# Shaping a nanobody against ribosomal protein bS6

The target is bS6, a protein of the small subunit of the bacterial ribosome. The site is a β-strand and the helices on either side of it, where hydrophobic side chains lie among charged ones.

Target sequence: MREYETVYIASPELSQTQVAALNQRIHDIIEKQGGRLFYARDMGMRTLAYPIQKSKKGIYTCLDYAAQGDVVSQIERVLRLDETILRFLTVLKQDEIDVEARAAEIIARGEGESAPQTSTDFQFEPESSIPEEDE

Starting nanobody: QVQLVESGGALVQPGGSLRLSCAASGFFQNIYIMRWYRQAPGKEREWVAGMDLNYSLTSYEDSVKGRFTISRDDARNTVYLQMNSLKPEDTAVYYCNVNPNSTYWGQGTQVTVSS

Predicted starting complex, target first:
Amino acid sequence: MREYETVYIASPELSQTQVAALNQRIHDIIEKQGGRLFYARDMGMRTLAYPIQKSKKGIYTCLDYAAQGDVVSQIERVLRLDETILRFLTVLKQDEIDVEARAAEIIARGEGESAPQTSTDFQFEPESSIPEEDE
Amino acid sequence: QVQLVESGGALVQPGGSLRLSCAASGFFQNIYIMRWYRQAPGKEREWVAGMDLNYSLTSYEDSVKGRFTISRDDARNTVYLQMNSLKPEDTAVYYCNVNPNSTYWGQGTQVTVSS
């Protein structure tokens, strides 16, 4: 089973309740197909390198999860079809993990664990702003 | 916008027991991992224990294994740290934190183990 990180940027006008509802929907997708959501990290409101859909700010959320099959495609379809989502990016963190061992490692982490590097990756050069390809 | 309420810190004698609480108020959705940290005077903050709230997986720092137990009350959205066989070296301010690198910290509660 593979470990992924999905960062999404939501409209700055979304409430915490709306973000939580989206995260719960994504959690349900992962669980239904035998995956495991390790955590959702609220990275807060951030200023974008350039406006997206006329927004200069966005609310960043980082999801770290184990999945297989087409789970990533299903998550990205939910994010792509949600008009309140400005942008998202998924990266493969590890190709083959022991889910239980990885979960134990994650809960043992203290300060200084994984930085929000994928949120920094969303601050692209001006030459391209096209969303990630849908599968 | 989650508010963490820590409680249970006290002065206790060596060998005593104490239970700390970490409760989220106002907003509790999307909390997947809860951790306890402690910071003794003149030392860096260190991780003590953690729990994966969805799967009830727990982990402990070696010096507290067998003495400390993390548990939760699902109805109250509260996680507890039961501390038994307390030693003077457990004296610290105890903090809770939710989700990795969350900006939402507990305010800390003082535990003092002294005769």
């Amino acid at each position: 089973m593979r470990e992924y990180e999905t960062v999404y940027i939501a409209s700055p006008e979304l409430s915490q309740t709306q973000v939580a509802a989206l995260n719960q929907r994504i959690h349900d997708i992962i669980e239904k197909q035998g995956g495991r959501l390790f955590y959702a990290r609220d990275m807060g409101m951030r200023t974008l390198a350039y406006p997206i859909q006329k927004s200069k700010k966005g609310i960043y959320t980082c999801l770290d999860y184990a999945a297989q099959g087409d789970v990533v495609s299903q998550i990205e379809r939910v994010l792509r079809l949600d008009e309140t989502i400005l942008r998202f990016l998924t990266v493969l963190k590890q190709d083959e993990i022991d889910v239980e061992a990885r979960a134990a490692e994650i809960i043992a982490r203290g300060e200084g664990e994984s930085a929000p590097q994928t949120s920094t990756d969303f601050q692209f050069e001006p030459e391209s702003s096209i969303p990630e390809e849908d599968e | 916008q989650v508010q963490l309420v820590e409680s249970g810190g006290a002065l206790v004698q060596p060998g005593g027991s104490l239970r700390l609480s970490c409760a989220a108020s106002g907003f509790f959705q999307n909390i997947y991992i809860m951790r306890w940290y402690r910071q003794a005077p003149g030392k860096e903050r260190e991780w003590v224990a953690g729990m994966d709230l969805n799967y009830s997986l727990t982990s402990y720092e070696d010096s507290v294994k067998g003495r400390f137990t993390i548990s939760r009350d699902d109805a109250r959205n509260t996680v507890y740290l039961q501390m038994n066989s307390l030693k003077p070296e457990d004296t610290a301010v105890y903090y809770c934190n939710v989700n990795p690198n969350s900006t939402y910290w507990g305010q800390g509660t003082q535990v003092t183990v002294s005769s």

All structures and binding outcomes here are computed predictions, and none comes from an experiment. Residues are numbered sequentially along each chain, not by an antibody scheme. Each trial mutates the parent sequence, meaning the best nanobody so far. Residues belong to the nanobody unless identified as the target's.

## Gly50→Glu/Tyr55→Met

In CDR2, Gly50 grazes target Ile107, while Tyr55 hydrogen-bonds to target Glu31 and rests on target Arg36. What do glutamate and methionine do here?

The pair is computed to be strongly unfavorable, and no reliable binding arrangement emerges. A charge beside isoleucine or the loss of the tyrosine could be responsible.

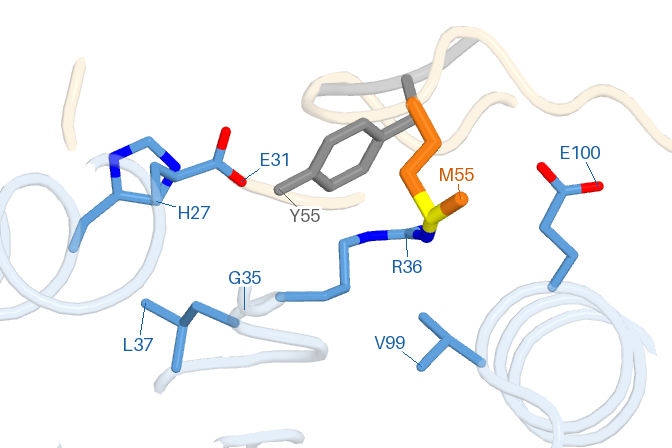
Tyr55→Met is shown near target Glu31 and Arg36, with the old side chain gray, the new one orange and target residues blue. These views use one predicted model apiece and draw its polar contacts as dashes; the text follows the consensus of the predictions, so the two can differ.

## Tyr32→Asp/Ile33→Arg/Tyr104→Thr

In CDR1, Tyr32 covers target Leu37, Tyr39 and Ala40, and Ile33 meets target Tyr39. Tyr104 in CDR3 has no lasting contact. How do two charges and a threonine fare?

They score far below the parent sequence, with no dependable pose. Charged groups probably suit this hydrophobic stretch of strand poorly.

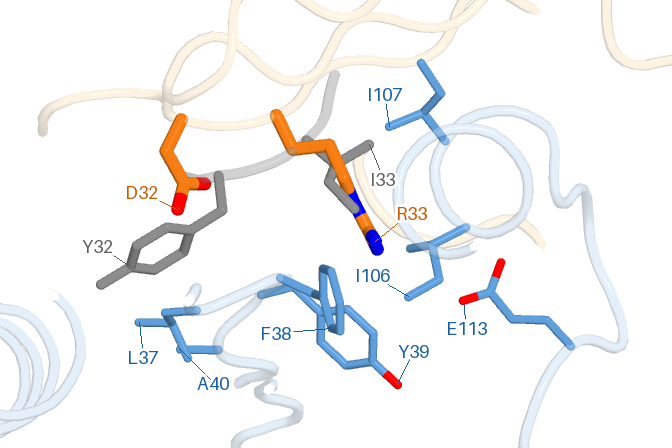
Tyr32→Asp/Ile33→Arg is overlaid on the parent's pose beside target Leu37, Tyr39 and Ala40.

## Ser59→Asp/Tyr104→Met

Ser59 in CDR2 brushes target Ile107 and Ala108, while Tyr104 has no steady partner. What follows from aspartate and methionine?

Predicted binding diminishes sharply, and the nanobody cannot be placed with confidence. Aspartate may be costly to strip of water beside those nonpolar residues, though neither mutation is tested alone.

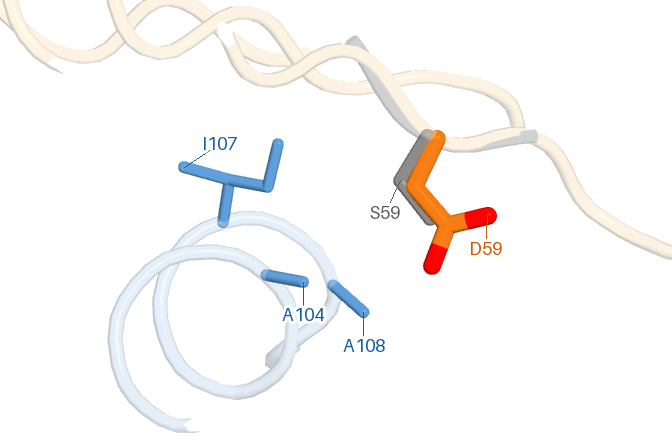
Ser59→Asp is overlaid on the parent's pose near target Ala104, Ile107 and Ala108.

## Asn54→Arg/Asn99→Glu

Asn54 in CDR2 just reaches target His27, and Asn99 in CDR3 skims target Ala40. What happens with longer, charged side chains?

They are predicted to boost binding greatly, and this variant becomes the parent sequence. Arg54 hydrogen-bonds to target Gln24 and His27. Glu99 lies against target Tyr39 and forms a salt bridge with target Arg41. Nearby, Pro100 gains a backbone hydrogen bond with target Asp42, and Ser102 bonds to target Arg41.

Added reach and polar pairing likely explain the gain, although the credit cannot be divided. Target Arg41 also comes close to the nanobody's Arg35, a repulsion that Glu99 may soften.

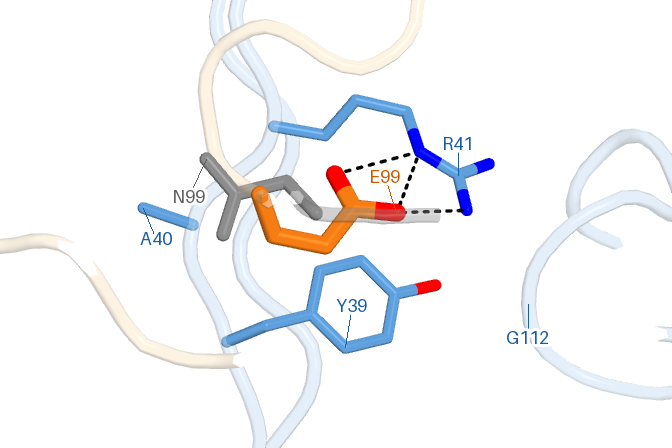
Asn99→Glu appears with target Tyr39, Ala40 and Arg41.

## Tyr32→Asp/Leu57→Ile

Tyr32 lies across the target strand, and Leu57 in CDR2 meets target Ala103, Ala104 and Ile107 on a helix. How do aspartate and isoleucine compare?

The variant scores below the parent sequence. Asp32 keeps target Tyr39 and hydrogen-bonds to the backbone of target Ala40, but loses target Leu37. Ile57 holds only target Ile107, and the salt bridge from Asp52 to target Arg36 disappears. The new hydrogen bond apparently cannot repay these losses.

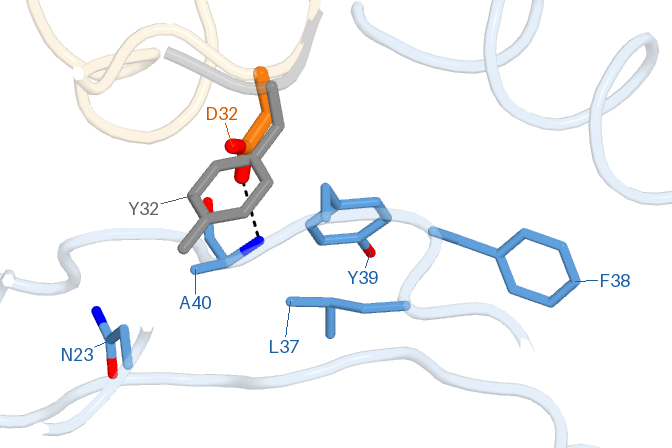
Tyr32→Asp is drawn beside target Leu37, Tyr39 and Ala40.

## Asp52→Met

Asp52 in CDR2 forms a salt bridge with target Arg36. What comes of exchanging it for a nonpolar side chain?

The mutation is predicted to stabilize the complex and is carried forward. Met52 nestles against target Phe38, Ala103, Ile106 and Ile107, between strand and helix. Covering this hydrophobic patch seems worth more than the salt bridge and some packing lost at Asn30, Ile33 and Leu57.

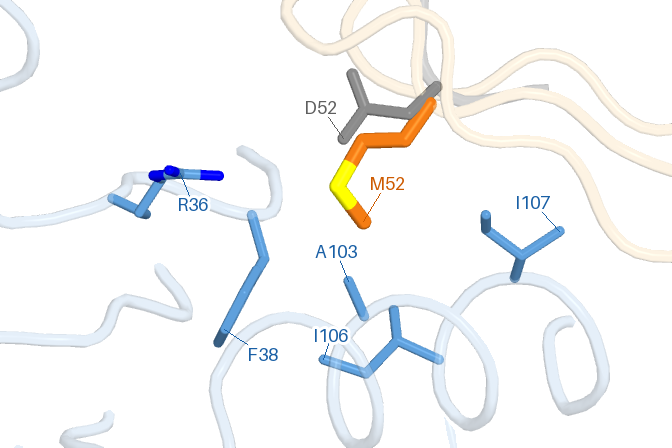
Asp52→Met is shown among target Arg36, Phe38, Ala103, Ile106 and Ile107.

## Tyr32→Arg/Tyr55→His/Leu57→Arg

Tyr32 covers the target strand, Tyr55 bonds to target Glu31, and Leu57 touches target Ala103 and Ile107. What is the effect of two arginines and a histidine?

The combination is predicted to be severely damaging and yields no trustworthy pose. Both arginines replace nonpolar contacts with charge, a plausible cause.

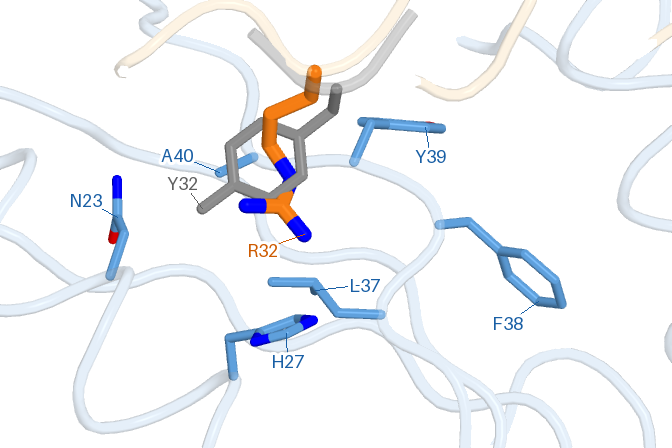
Tyr32→Arg appears near target Leu37, Tyr39 and Ala40.

## Tyr32→Leu/Leu57→Val/Pro100→Met

Tyr32 and Leu57 rest on the target's strand and helix. Pro100 in CDR3 sits against target Ala40 and Arg41 and pairs backbones with target Asp42. How do other nonpolar residues perform?

Together they are computed to be unfavorable. Leu32 loses target Leu37, Val57 and Met100 make only glancing contacts, and Tyr55 loses its bond to target Glu31. A looser fit probably outweighs a new salt bridge from Arg54 to target Asp28.

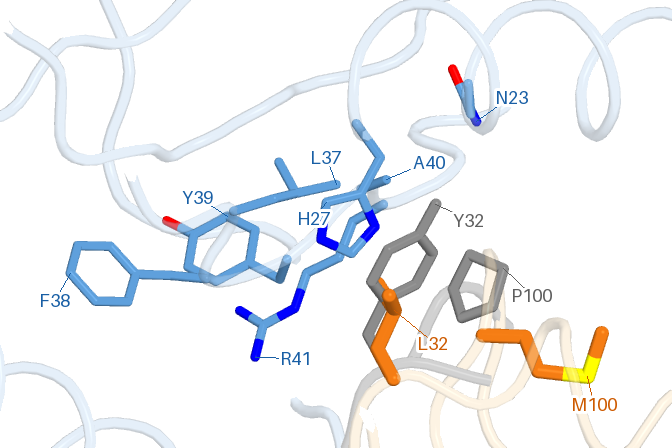
Tyr32→Leu/Pro100→Met is drawn with target Leu37, Tyr39, Ala40 and Arg41.

## Gln29→Asp/Asn30→Ser/Leu57→Val

In CDR1, Gln29 has no stable contact and Asn30 grazes target Ala20. Leu57 meets target Ala103 and Ile107. Where do three smaller residues leave the design?

It scores above the parent sequence and takes its place. Asp29 and Ser30 engage as little as their predecessors, Val57 keeps target Ile107, and Tyr55 gains a hydrogen bond to target His27. That bond may help, but the mutated residues' own contacts do not explain the gain.

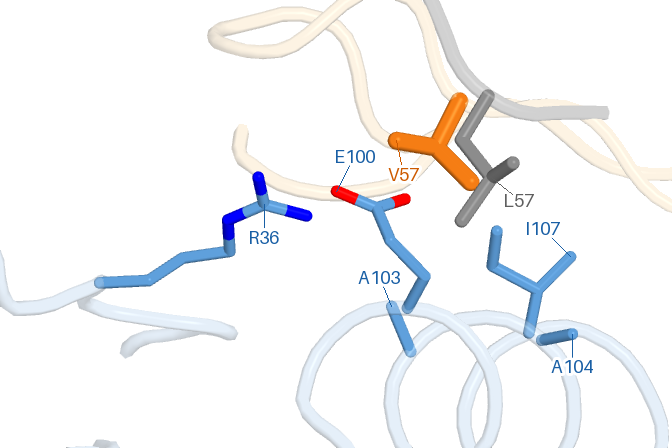
Leu57→Val is shown by target Ala103, Ala104 and Ile107.

## Tyr32→Trp/Arg35→Lys/Gly50→Leu

Tyr32 lies on the target strand, Arg35 in CDR1 hydrogen-bonds to the backbone of target Ile106 and Ile107, and Gly50 skims the latter. What do two larger residues and a lysine bring?

They are predicted to destabilize the complex greatly, leaving its geometry uncertain. The added bulk may crowd the interface, and lysine may not reproduce arginine's hydrogen bonds.

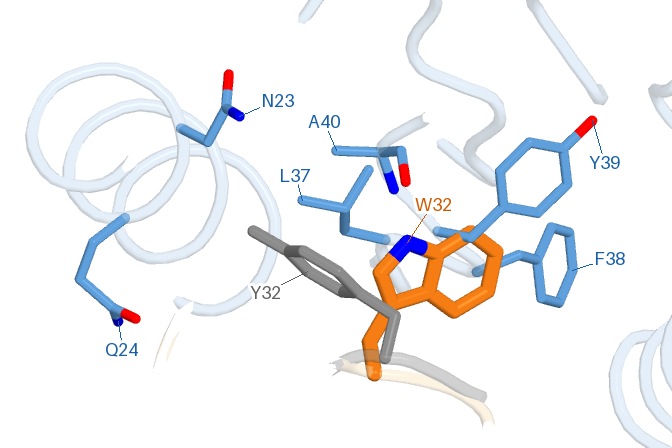
Tyr32→Trp is overlaid on the parent's pose near target Leu37, Tyr39 and Ala40.

## Gly50→Ala/Tyr55→Asp/Ser102→Asn

Gly50 borders target Ile107, Tyr55 bonds to the target's His27, Glu31 and Leu37 backbone, and Ser102 in CDR3 bonds to target Arg41. How does this trio of mutations fare?

It scores far below the parent sequence, without a credible pose. Asp55 might repel target Glu31, though the other mutations could contribute.

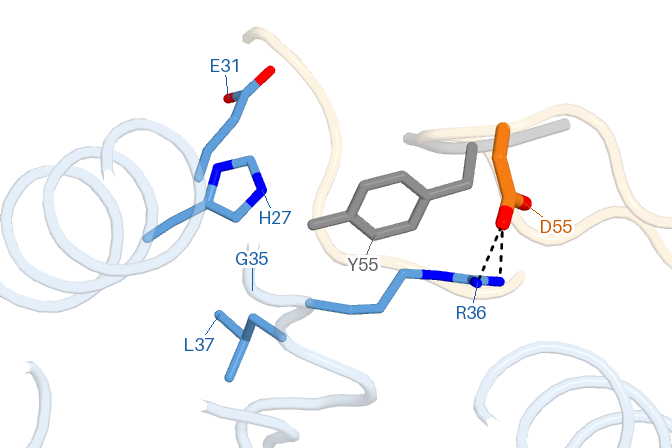
Tyr55→Asp appears beside target His27, Glu31 and Arg36.

## Arg54→Gly/Ser59→Asp

Arg54 bonds to target Gln24 and His27, and Ser59 now rests on target Ala104 and Ile107. What changes with glycine and aspartate?

Binding is predicted to diminish greatly. Gly54 makes no lasting contact, Asp59 keeps only target Ile107, and the bonds from Tyr55 to target His27 and from Ser102 to target Arg41 vanish. Lost hydrogen bonding and a charge against nonpolar surface may both matter.

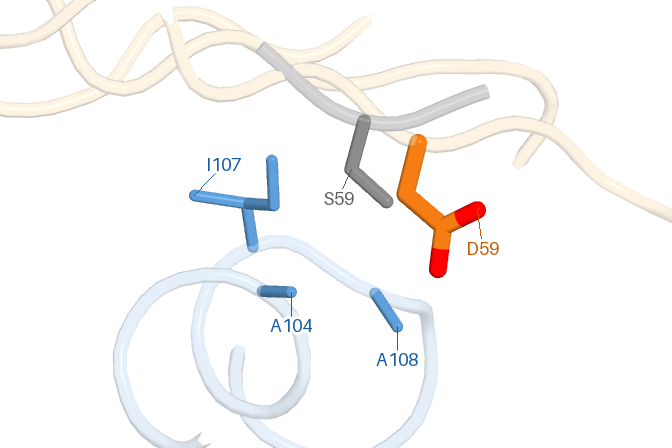
Ser59→Asp is drawn with target Ala104, Ile107 and Ala108.

## Tyr32→Asp/Gly50→Pro/Val57→Ile

Tyr32 covers the target strand, while Gly50 and Val57 adjoin target Ile107. What results from aspartate, proline and isoleucine?

This set is computed to be highly unfavorable, and no clear binding mode appears. Besides the loss of the aromatic ring, proline may distort the backbone where CDR2 begins.

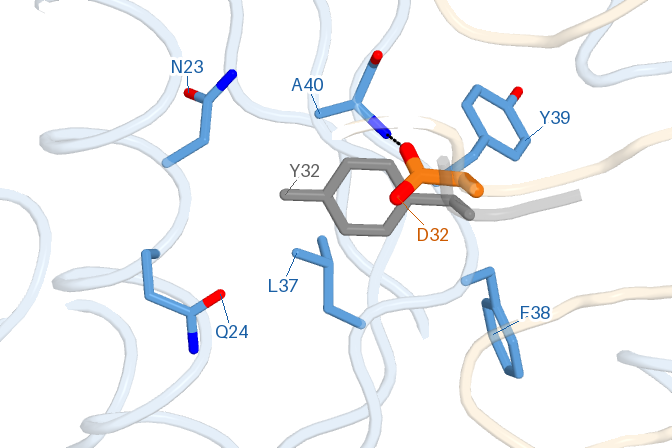
Tyr32→Asp is shown near target Asn23, Leu37, Tyr39 and Ala40.

## Tyr55→Ser/Pro100→Leu

Tyr55 engages target His27, Glu31, Arg36 and Leu37, and Pro100 runs along target Ala40 to Asp42. How do serine and leucine compare?

The predicted damage is large. Ser55 retains only target Arg36, Leu100 merely brushes target Arg41 and Asp42, and Trp47 and Arg54 lose hydrogen bonding. Serine is probably too short to put its hydroxyl where tyrosine's was, and leucine may reshape CDR3.

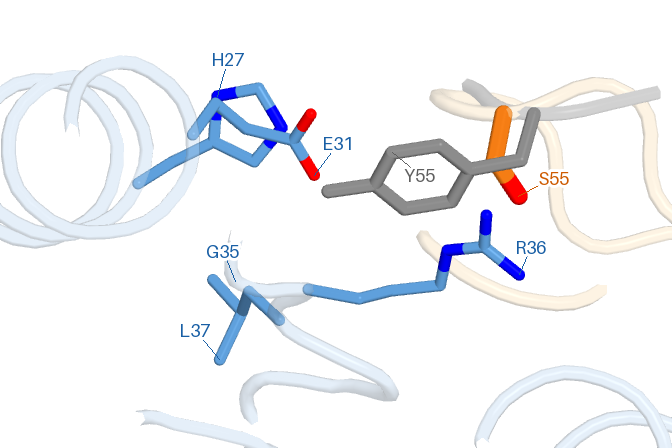
Tyr55→Ser appears with target His27, Glu31 and Arg36.

## Pro100→Arg

Pro100 touches target Ala40 and Arg41 and bonds to the backbone of target Asp42. What does arginine do on its own?

It is predicted to destabilize the complex severely. Arg100 only grazes target Ala40, the backbone bond shifts to Asn101, and Ile33 and Glu99 lose target Tyr39. Since variants with methionine and leucine also lose contact here, proline's compact, rigid ring likely holds the loop against the strand.

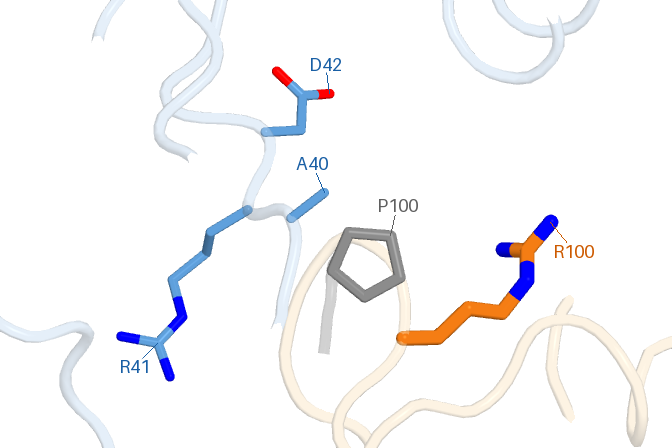
Pro100→Arg is drawn beside target Ala40, Arg41 and Asp42.

## Tyr55→Leu/Ser59→Met

Tyr55 hydrogen-bonds to target His27, Glu31 and Leu37, and Ser59 lies on target Ala104 and Ile107. What if both become hydrophobic?

The variant scores below the parent sequence. Leu55 contacts target Arg36 and Phe38, Met59 keeps serine's partners, and Ser102 loses its bond to target Arg41. Nonpolar packing apparently does not replace tyrosine's hydrogen bonds.

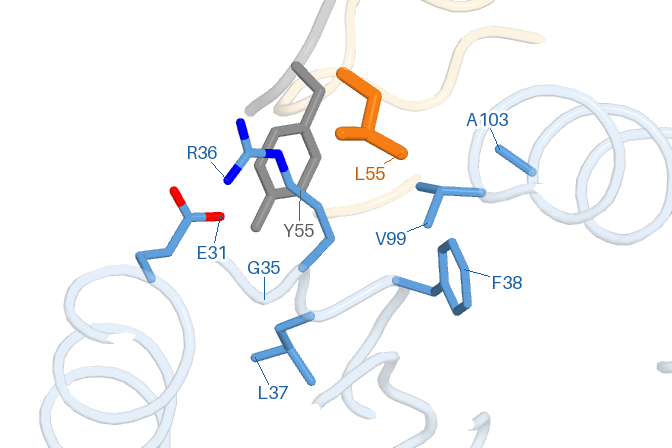
Tyr55→Leu is shown among target Glu31, Arg36 and Phe38.

## Tyr32→Lys/Tyr55→Phe/Ser59→Thr

Tyr32 rests on the target strand, Tyr55 bonds to target His27, Glu31 and Leu37, and Ser59 meets target Ala104 and Ile107. How do lysine, phenylalanine and threonine perform?

They are predicted to be very damaging, with no reliable pose to inspect. The charge at position 32 or the missing hydroxyl at 55 may be the cause, but neither is isolated.

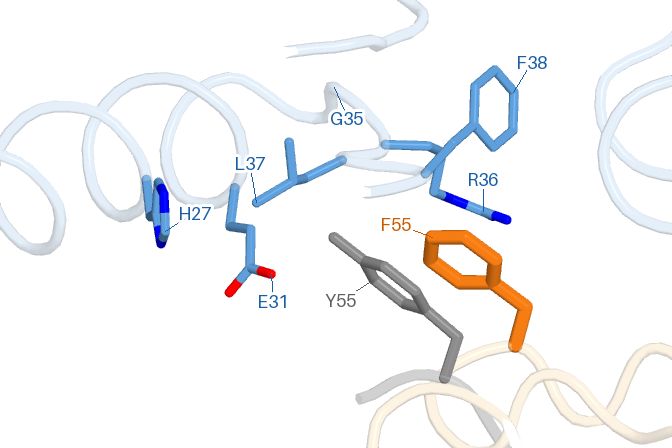
Tyr55→Phe appears near target His27, Glu31, Arg36 and Leu37.

## Gln29→Asp/Asn30→Ser/Asp52→Met/Asn54→Arg/Leu57→Val/Asn99→Glu

The best design carries these six mutations. It scores far above the starting nanobody, and its interface is predicted with confidence.

Final sequence: QVQLVESGGALVQPGGSLRLSCAASGFFDSIYIMRWYRQAPGKEREWVAGMMLRYSVTSYEDSVKGRFTISRDDARNTVYLQMNSLKPEDTAVYYCNVEPNSTYWGQGTQVTVSS

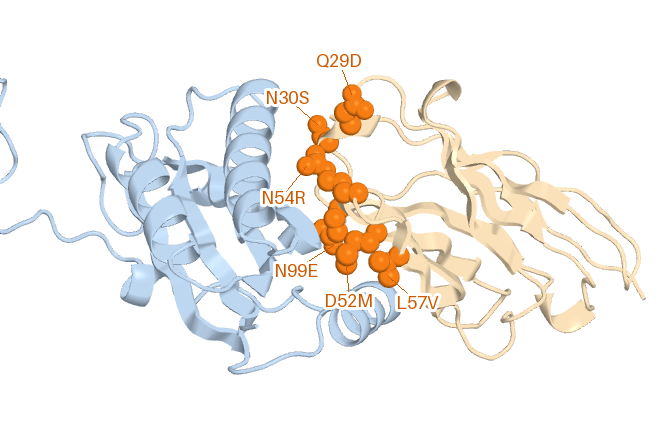
The whole final complex shows the target in pale blue, the nanobody in pale orange and the side chains that differ from the start as orange spheres.

The predictions favor hydrophobic cover around target Phe38 and Ile107, supplied by Met52 with Val57 alongside, while Arg35 and framework Trp47 hydrogen-bond to the target helix's backbone. Along the target strand, they favor aromatic Tyr32, nonpolar Ile33 and rigid Pro100. Polar side chains with enough reach complete the interface: Arg54 for target Gln24 and His27, Tyr55 for target His27 and Glu31, and acidic Glu99, joined by Ser102, for target Arg41.

The predictions argue most directly against replacing Pro100. Every variant that replaces Tyr32 or Tyr55, or enlarges Gly50 or Ser59, also scores lower, although always in company with other mutations. The favored course is to keep both tyrosines, leave positions 50 and 59 small, and avoid adding charge against the target's hydrophobic surfaces.